Designing a minibinder against a DUF429 domain-containing protein

The target is a DUF429 domain-containing protein from Actinomycetes, and the sequence used here may cover just one domain of it.

Target sequence: MALRFIGIDPDTGQQGSPTIWVDEENAELVLQGRKPDEKLAAECAAFEVPGHTPGIPPQEAVIRIPARMVPMLREACDVAERAGI

The site comprises a strand running from R4 to I8, the loop residues on either side of it, and a helical surface that includes P71, M72, E75 and V79. The binder is a 77-residue minibinder that faces this site with its own strands.

Starting binder sequence: GGRHAYHELADDIDASLYVRDDNTANLYVYSRETNRLFLLEGELDSEDAEEELIEAALSLATDGSYDYDSFSVRELQ

Modelled complex:
Amino acid sequence: MALRFIGIDPDTGQQGSPTIWVDEENAELVLQGRKPDEKLAAECAAFEVPGHTPGIPPQEAVIRIPARMVPMLREACDVAERAGI
Amino acid sequence: GGRHAYHELADDIDASLYVRDDNTANLYVYSRETNRLFLLEGELDSEDAEEELIEAALSLATDGSYDYDSFSVRELQ
Repeated sequence: MALRFIGIDPDTGQQGSPTIWVDEENAELVLQGRKPDEKLAAECAAFEVPGHTPGIPPQEAVIRIPARMVPMLREACDVAERAGI
Repeated sequence: GGRHAYHELADDIDASLYVRDDNTANLYVYSRETNRLFLLEGELDSEDAEEELIEAALSLATDGSYDYDSFSVRELQ
């Protein structure tokens, strides 16, 4: 596995903790987050771009990342930039 | 609140340190070579405690050795 582990939600009492990696081989950030409830999913899906089908495409997902992980996300961006991706 | 620091401890070992406002710390260390993940926890109650935590994490991820009394350690599945 070529994923560079950057950080995990420090609240270790929760099952399936959100996690952030950098994938240098594919030039991507990889994010594991909590699934949205129906209200949030609907609110995101209601954001329309003219000429596009409304909704969340089946190949995409909305996820939630806790605000306490913002420093980890920032670090992931820095790591990606240092790696040239 | 708190602060986060990412450390590449070796080519295949990543560490994620989170220090809370009350100076308690969680350090997750992952070895890509062995696919092992450890959590070290403790209070950073001296000027050397953070460096000691990081050194403990590297030792643990490298060969599974841990002989520090200052931090709790568990391997995560």

All structures and binding outcomes here are computed, and none has been checked by experiment. Each trial makes one or more substitutions in the baseline, the best design up to that point, and is compared with it.

What happens to binding of the target when the binder carries L37M? Binding is predicted to stay level. L37, on the binder's fourth strand, has no steady contact with the target, whereas methionine reaches target F5. Meanwhile binder Y6 stops resting against target R4, so the gain may be offset. The starting design remains the baseline.

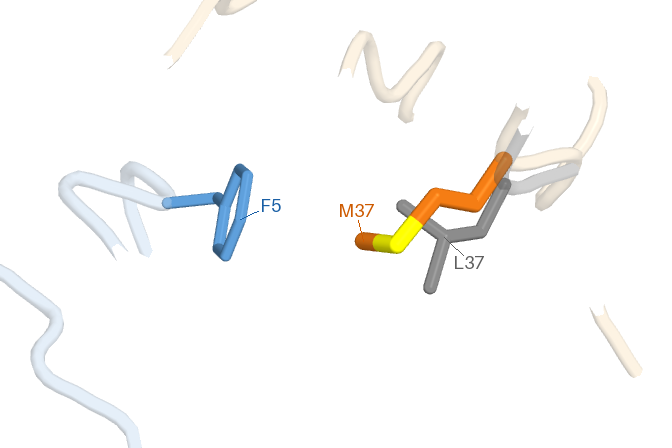
L37M is shown beside target F5, with the old side chain in gray, the new one in orange and target residues in blue. Only one of the repeated predictions is pictured each time, with dashes for its possible hydrogen bonds; the text follows the consensus of the predictions, so the two can differ.

Do H4Y, S16M and Y18W together confer improved recognition of the target? Yes, predicted recognition improves greatly. On the binder's first strand, Y4 keeps the histidine's hydrogen bond to the backbone of target I6 and its contact with P71, M72 and E75, though it no longer lies against I6. On the second strand, S16 touches target F5 and hydrogen bonds to the I6 backbone; methionine gives up that bond but stretches across F5, G7, I8, P10 and M72. W18 adds target M72 to the tyrosine's contact with P10. Binder Y6 again loses its close fit against target R4.

Larger side chains probably bury more of this mostly nonpolar surface, although no single substitution can be credited. All three carry forward into the new baseline.

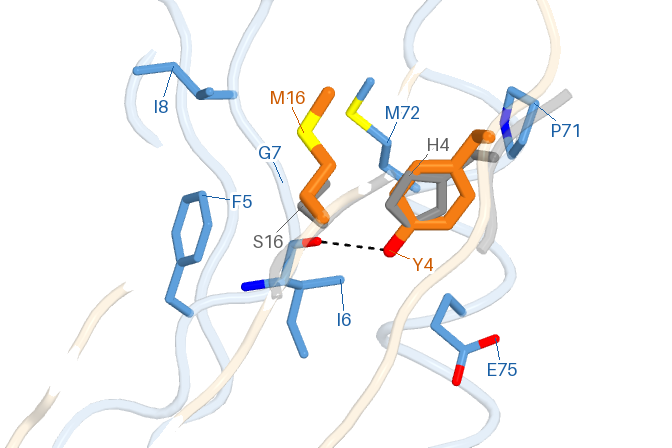
H4Y and S16M are shown with target F5 to I8, P71, M72 and E75.

Is the E43K variant going to bind the target worse? No, it is expected to bind about equally. Neither glutamate nor lysine at this fourth-strand position makes steady contact with the target, which probably explains why reversing the charge matters so little. E43 stays.

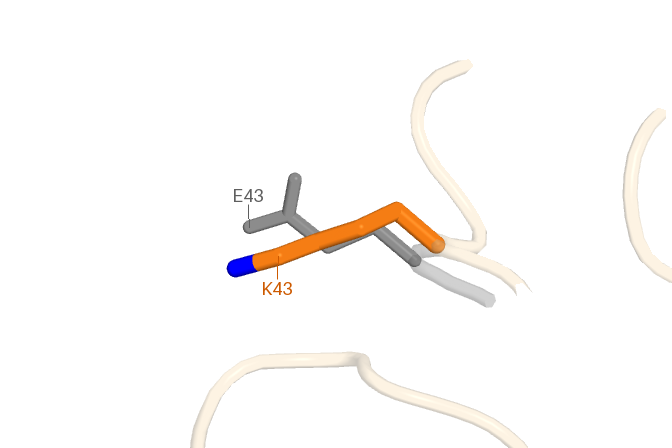
E43K is shown with no target residue near enough to be drawn.

Does the combination of Y4A, Y6V and D14F sacrifice binding strength? Yes, predicted strength falls sharply. The variant has no reliable modelled placement on the target, so only the old contacts offer clues. Both binder tyrosines lie against the target helix, with Y6 touching E75 and V79 as well as I6, and hydrogen bonding to R4. Binder D14, on the second strand, forms a salt bridge with target R4 and a hydrogen bond to the F5 backbone. Shrinking both rings while removing that charge plausibly strips away too much. The baseline stands.

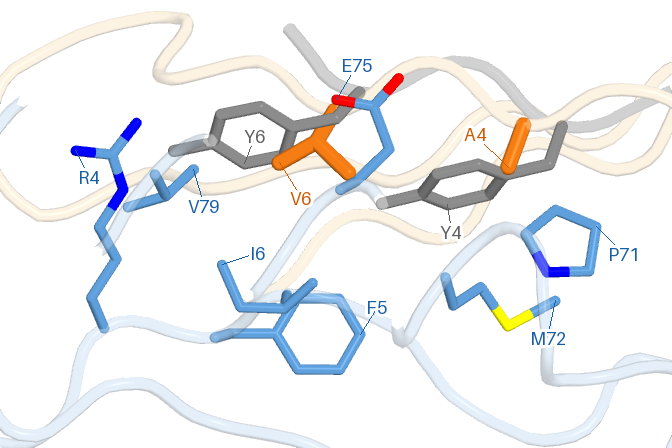
Y6V and Y4A are shown with target R4, F5, I6, P71, M72, E75 and V79.

What happens to binding when the binder carries Y6F, D14S and M16V? Binding probably deteriorates a great deal. F6 keeps the tyrosine's nonpolar contacts but cannot hydrogen bond to target R4. S14 preserves the contacts with target F5 but loses the R4 salt bridge, and the short V16 reaches only target F5 and G7. Elsewhere, binder L37 meets F5, while binder R20 loses a salt bridge with target D11. Lost charge pairing and thinner coverage could both contribute, and the variant is dropped.

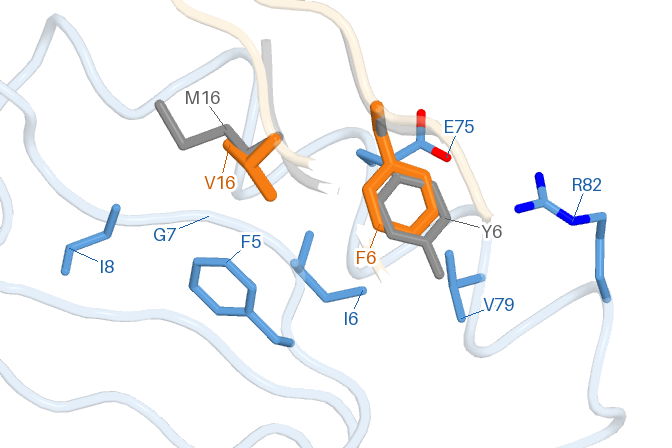
Y6F and M16V are shown with target F5 to I8, E75, V79 and R82.

Does Y30H confer improved recognition of the target? Yes, recognition is predicted to improve. At this third-strand position, histidine touches target M1 and F5 just as tyrosine does, so its own contacts do not explain the gain. Nearby, binder R32 gains a backbone-to-backbone hydrogen bond with target M1, and binder N35 settles against M1, while binder D14 loses its bond to the F5 backbone. The smaller ring may let the start of the target chain sit closer. Y30H joins the baseline.

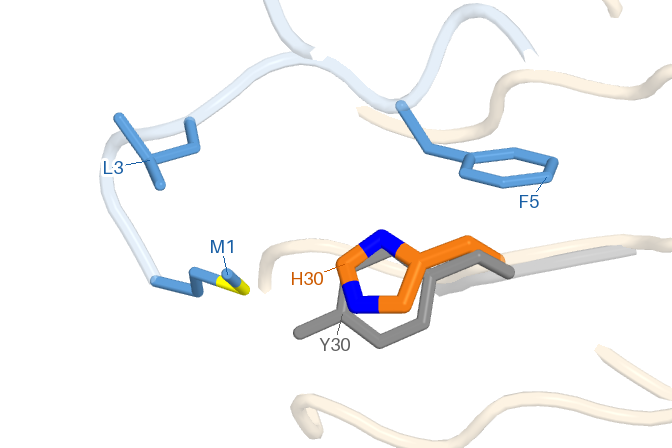
Y30H is shown with target M1, L3 and F5.

Is the variant with Y4F, M16S and W18Y going to bind worse? Yes, much worse according to the prediction. F4 still lies against the target helix and touches I6, but has no hydroxyl to bond to the I6 backbone. S16 regains its own bond to that backbone while giving up target G7, I8, P10 and M72, and Y18 also loses M72. Returning positions 16 and 18 to their starting residues fits the idea that their bulk matters, though Y4F may share the blame. None is kept.

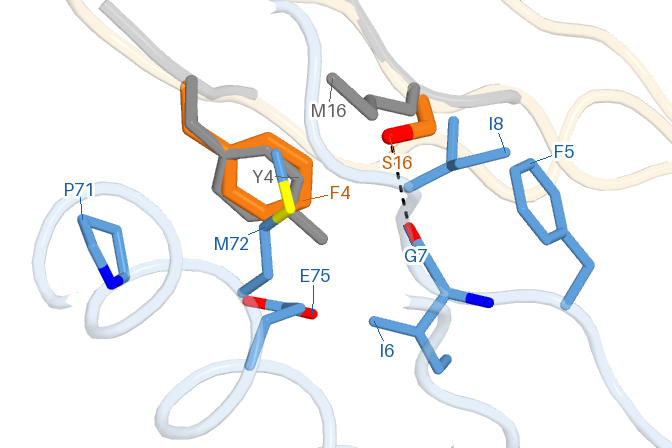
M16S and Y4F are shown with target F5 to I8, P71, M72 and E75.

Does Y6F alone sacrifice binding strength? Yes, modelled strength declines. In the current baseline, binder Y6 lies against target I6, E75 and V79, whereas phenylalanine shifts toward P71 and M72, retaining only E75. Binder Y4 loses E75 and its bond to the I6 backbone, and binder M16 loses target F5. Y6 has no steady hydrogen bond in this baseline, so the hydroxyl's role is unclear, but it may help keep the ring in position. Tyrosine stays.

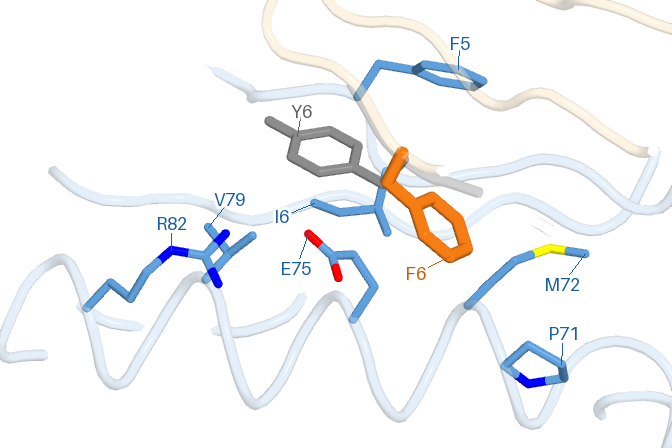
Y6F is shown with target F5, I6, P71, M72, E75, V79 and R82.

What happens to binding when the binder carries Y4F, Y6R and M16N? Binding probably deteriorates severely. No dependable complex emerges. The substitutions remove the hydroxyl at binder position 4, put a charge where Y6 meets target I6 and V79, and replace the long nonpolar M16 with a short polar amide. Each could suit the surface poorly, and the baseline is unchanged.

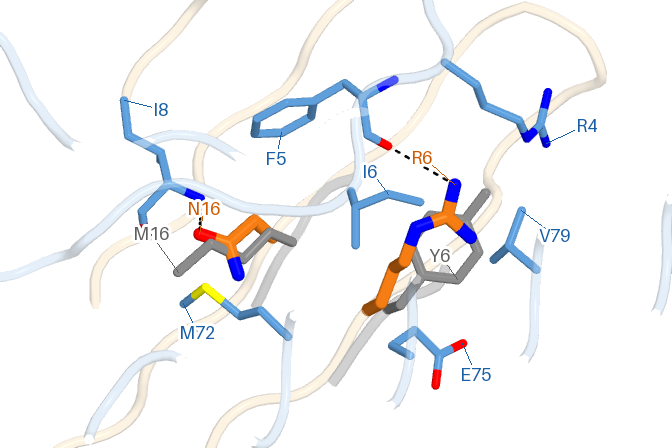
Y6R and M16N are shown with target R4, F5, I6, I8, M72, E75 and V79.

Do Y4F, M16H and W18Q confer improved recognition? No, predicted recognition worsens greatly. The binder's position on the target is again uncertain. In the baseline, binder M16 and W18 jointly cover target P10 and M72, and the more polar histidine and glutamine are probably poor replacements there. The hydroxyl of binder Y4 disappears too, so the causes cannot be separated. The set is discarded.

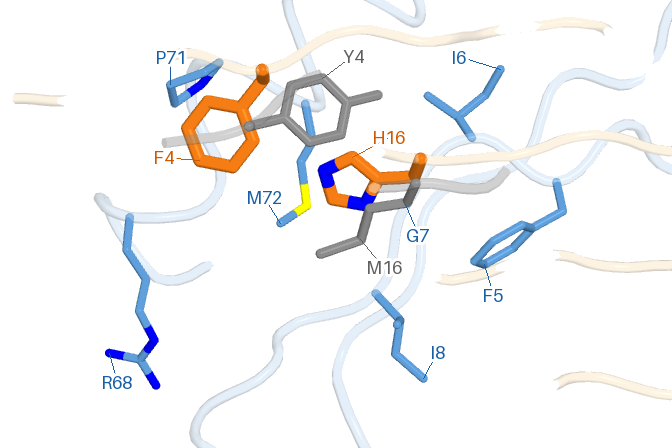
M16H and Y4F are shown with target F5 to I8, R68, P71 and M72.

Is the Y28E variant going to bind the target worse? Yes, it is predicted to bind far worse. Y28, on the binder's third strand, rests against target F5, I8 and P10. Glutamate keeps F5 and I8 and adds a hydrogen bond to the I8 backbone, but loses P10. Other contacts rearrange: binder Y4 leaves E75 and trades its bond to the target backbone at I6 for one at R68, while binder M16 moves from F5 toward I6 and E75. Placing a charge among nonpolar residues probably costs more than the new bond repays. Y28 is retained.

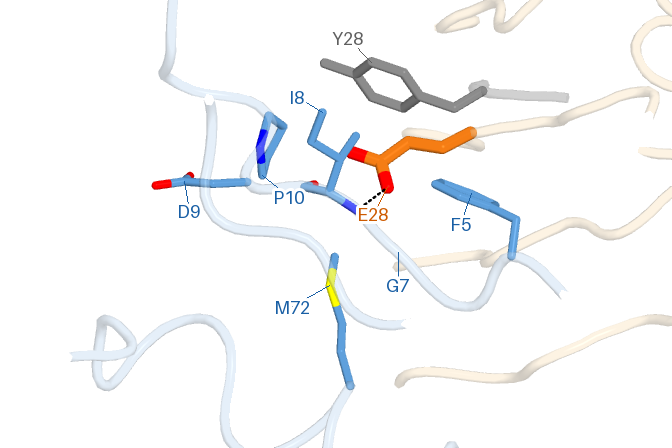
Y28E is shown with target F5, G7, I8, D9, P10 and M72.

Does the combination of Y4L, D14E and L37I sacrifice binding strength? Yes, the predicted loss is large. The variant cannot be placed with confidence. Leucine lacks the ring and hydroxyl that binder Y4 uses at the target helix and I6 backbone. Glutamate keeps the charge of D14 but changes its reach toward target R4, and isoleucine alters the shape presented to target F5. Even such chemically similar replacements may fit badly, though Y4L could account for the loss alone. The baseline holds.

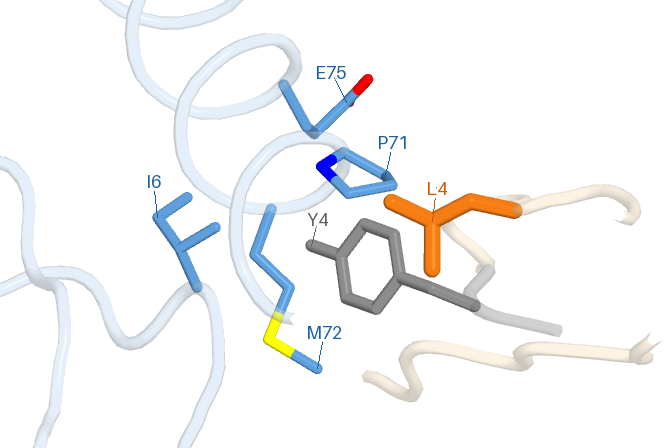
Y4L is shown with target I6, P71, M72 and E75.

What happens to binding when the binder carries R20F? Binding probably deteriorates markedly. R20, on the binder's second strand, forms a salt bridge with target D11. Phenylalanine cannot pair with that charge and only grazes target P10. Because the substitution is made alone, it gives good reason to infer that the salt bridge matters. R20 stays.

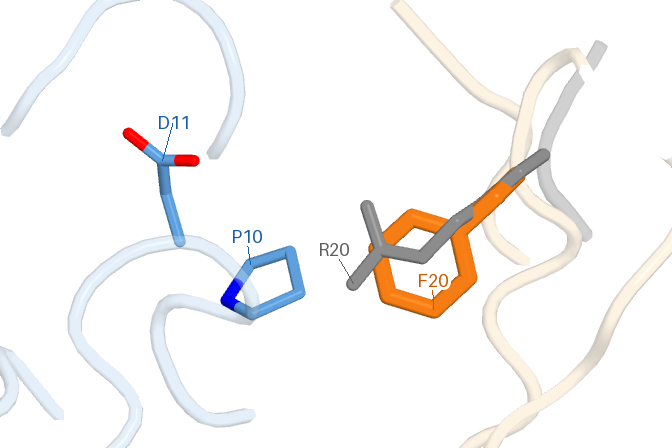
R20F is shown with target P10 and D11.

Do Y4F, M16S and I54P confer improved recognition? No, computed recognition is far poorer. F4 again lacks the bond to the backbone of target I6, and S16 makes such a bond at the expense of most of methionine's reach. Binder D14 also loses contact with target F5. Position 54 has no steady target contact before or after, but it lies in a binder helix that proline could distort. W18 is still present and does not rescue this combination, which is set aside.

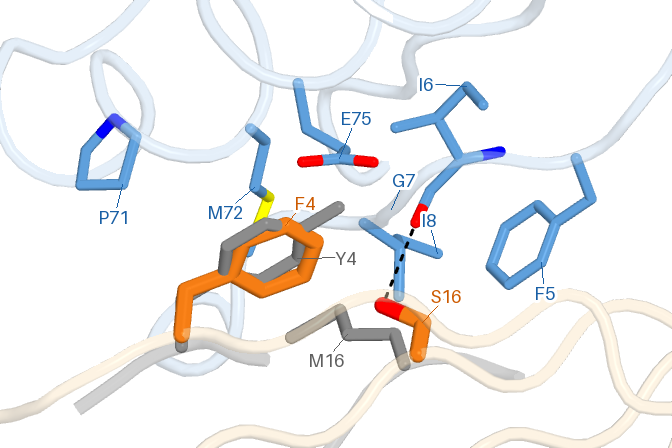
M16S and Y4F are shown with target F5 to I8, P71, M72 and E75.

Is the Y6W variant going to bind the target worse? No, predicted binding is about equal. Tryptophan preserves the tyrosine's contacts with target I6, E75 and V79, reaches R4, and hydrogen bonds to the F5 backbone, while binder D14 loses its contact with F5. Unlike phenylalanine, it stays on the original patch, which suggests that a large ring with a polar group suits this position. With no clear gain, Y6 remains.

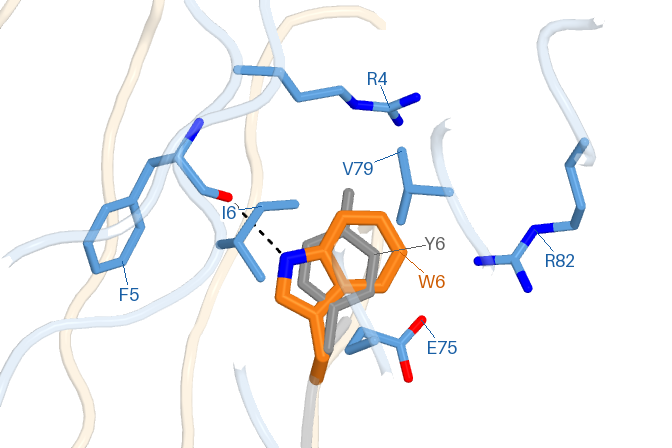
Y6W is shown with target R4, F5, I6, E75, V79 and R82.

Does the combination of Y6A, D14Q and L37Q sacrifice binding strength? Yes, expected strength drops steeply. No trustworthy binding arrangement is found. Alanine removes the ring beside target I6 and V79, Q14 has no charge to pair with target R4, and Q37 puts a polar group where leucine meets target F5. Any of these could contribute, and none carries forward.

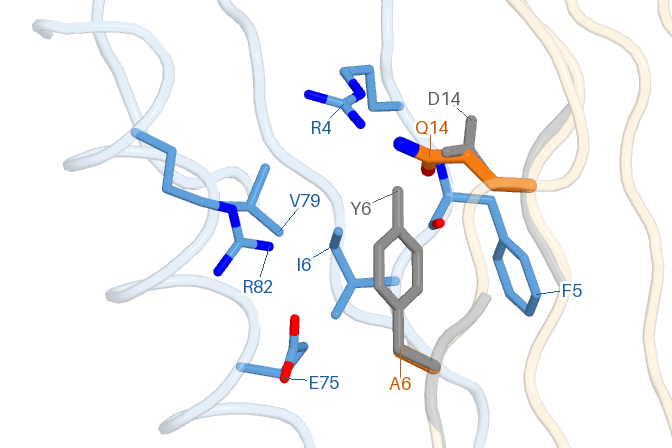
Y6A and D14Q are shown with the variant laid onto the earlier design's pose, beside target R4, F5, I6, E75, V79 and R82.

What happens to binding when the binder carries Y6H, Y28F and N35D? Binding probably deteriorates substantially. H6 touches target E75 and V79 and gains a backbone-mediated hydrogen bond with E75, but loses I6. F28 loses target P10, and D35, on the fourth strand, only brushes target M1. Binder E8 also loses its salt bridge with target R4, binder D14 leaves F5, and binder M16 exchanges G7 for I6. The interface appears to loosen in several places at once, and the baseline is kept.

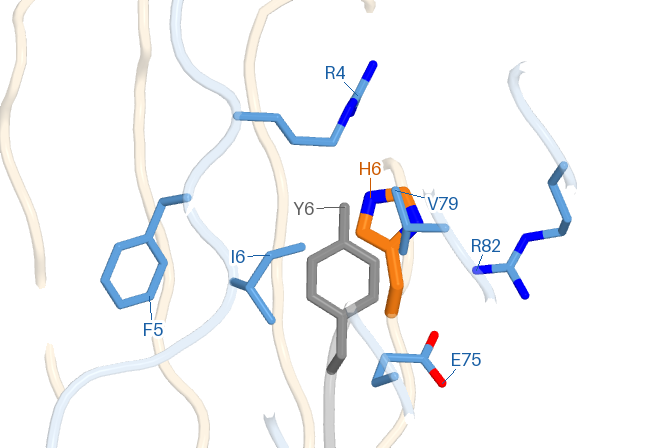
Y6H is shown with target R4, F5, I6, E75, V79 and R82.

Do Y4F, E8D and L37R confer improved recognition? No, recognition is predicted to worsen greatly. The modelling yields no convincing complex. Besides the missing hydroxyl at binder position 4, the shorter D8 may struggle to reach target R4 from the first strand, and R37 brings a charge to the nonpolar contact with target F5. The individual effects are unknown, and the variant is not adopted.

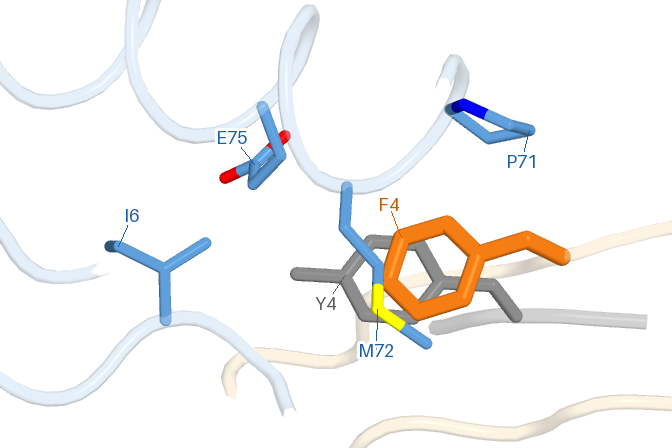
Y4F is shown with target I6, P71, M72 and E75.

The best design overall carries H4Y, S16M, Y18W and Y30H. It is predicted to bind far better than the starting design, and its interface is modelled with confidence.

Final binder sequence: GGRYAYHELADDIDAMLWVRDDNTANLYVHSRETNRLFLLEGELDSEDAEEELIEAALSLATDGSYDYDSFSVRELQ

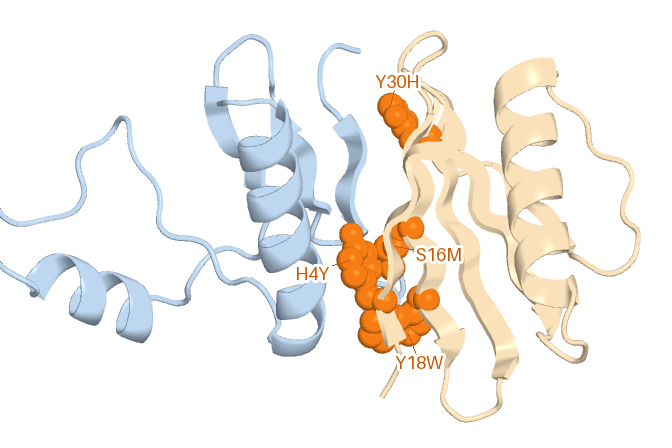
The whole final complex is shown with the target in pale blue, the binder in pale orange and the side chains that differ from the start as orange spheres.

For this target, the predictions favor a broad nonpolar and aromatic center. Binder M16, W18 and Y28 together cover target F5, G7, I8, P10 and M72. Against the helix, they favor tyrosine at binder position 4, where it also bonds to the target I6 backbone, and tyrosine or tryptophan at position 6, over I6 and V79. The evidence for positions 4, 16 and 18 comes only from combined substitutions.

Around that center, the predictions favor arginine at binder position 20 for target D11 and, less certainly, acidic E8 and D14 for target R4. Histidine is preferred to tyrosine at position 30, near target M1, and leucine or methionine appears acceptable at position 37. The changes to avoid are phenylalanine at 6 or 20, glutamate at 28 and, judging from the combinations, small or polar replacements at 16. An added hydrogen bond is no guarantee of better predicted binding when it comes at the cost of nonpolar coverage.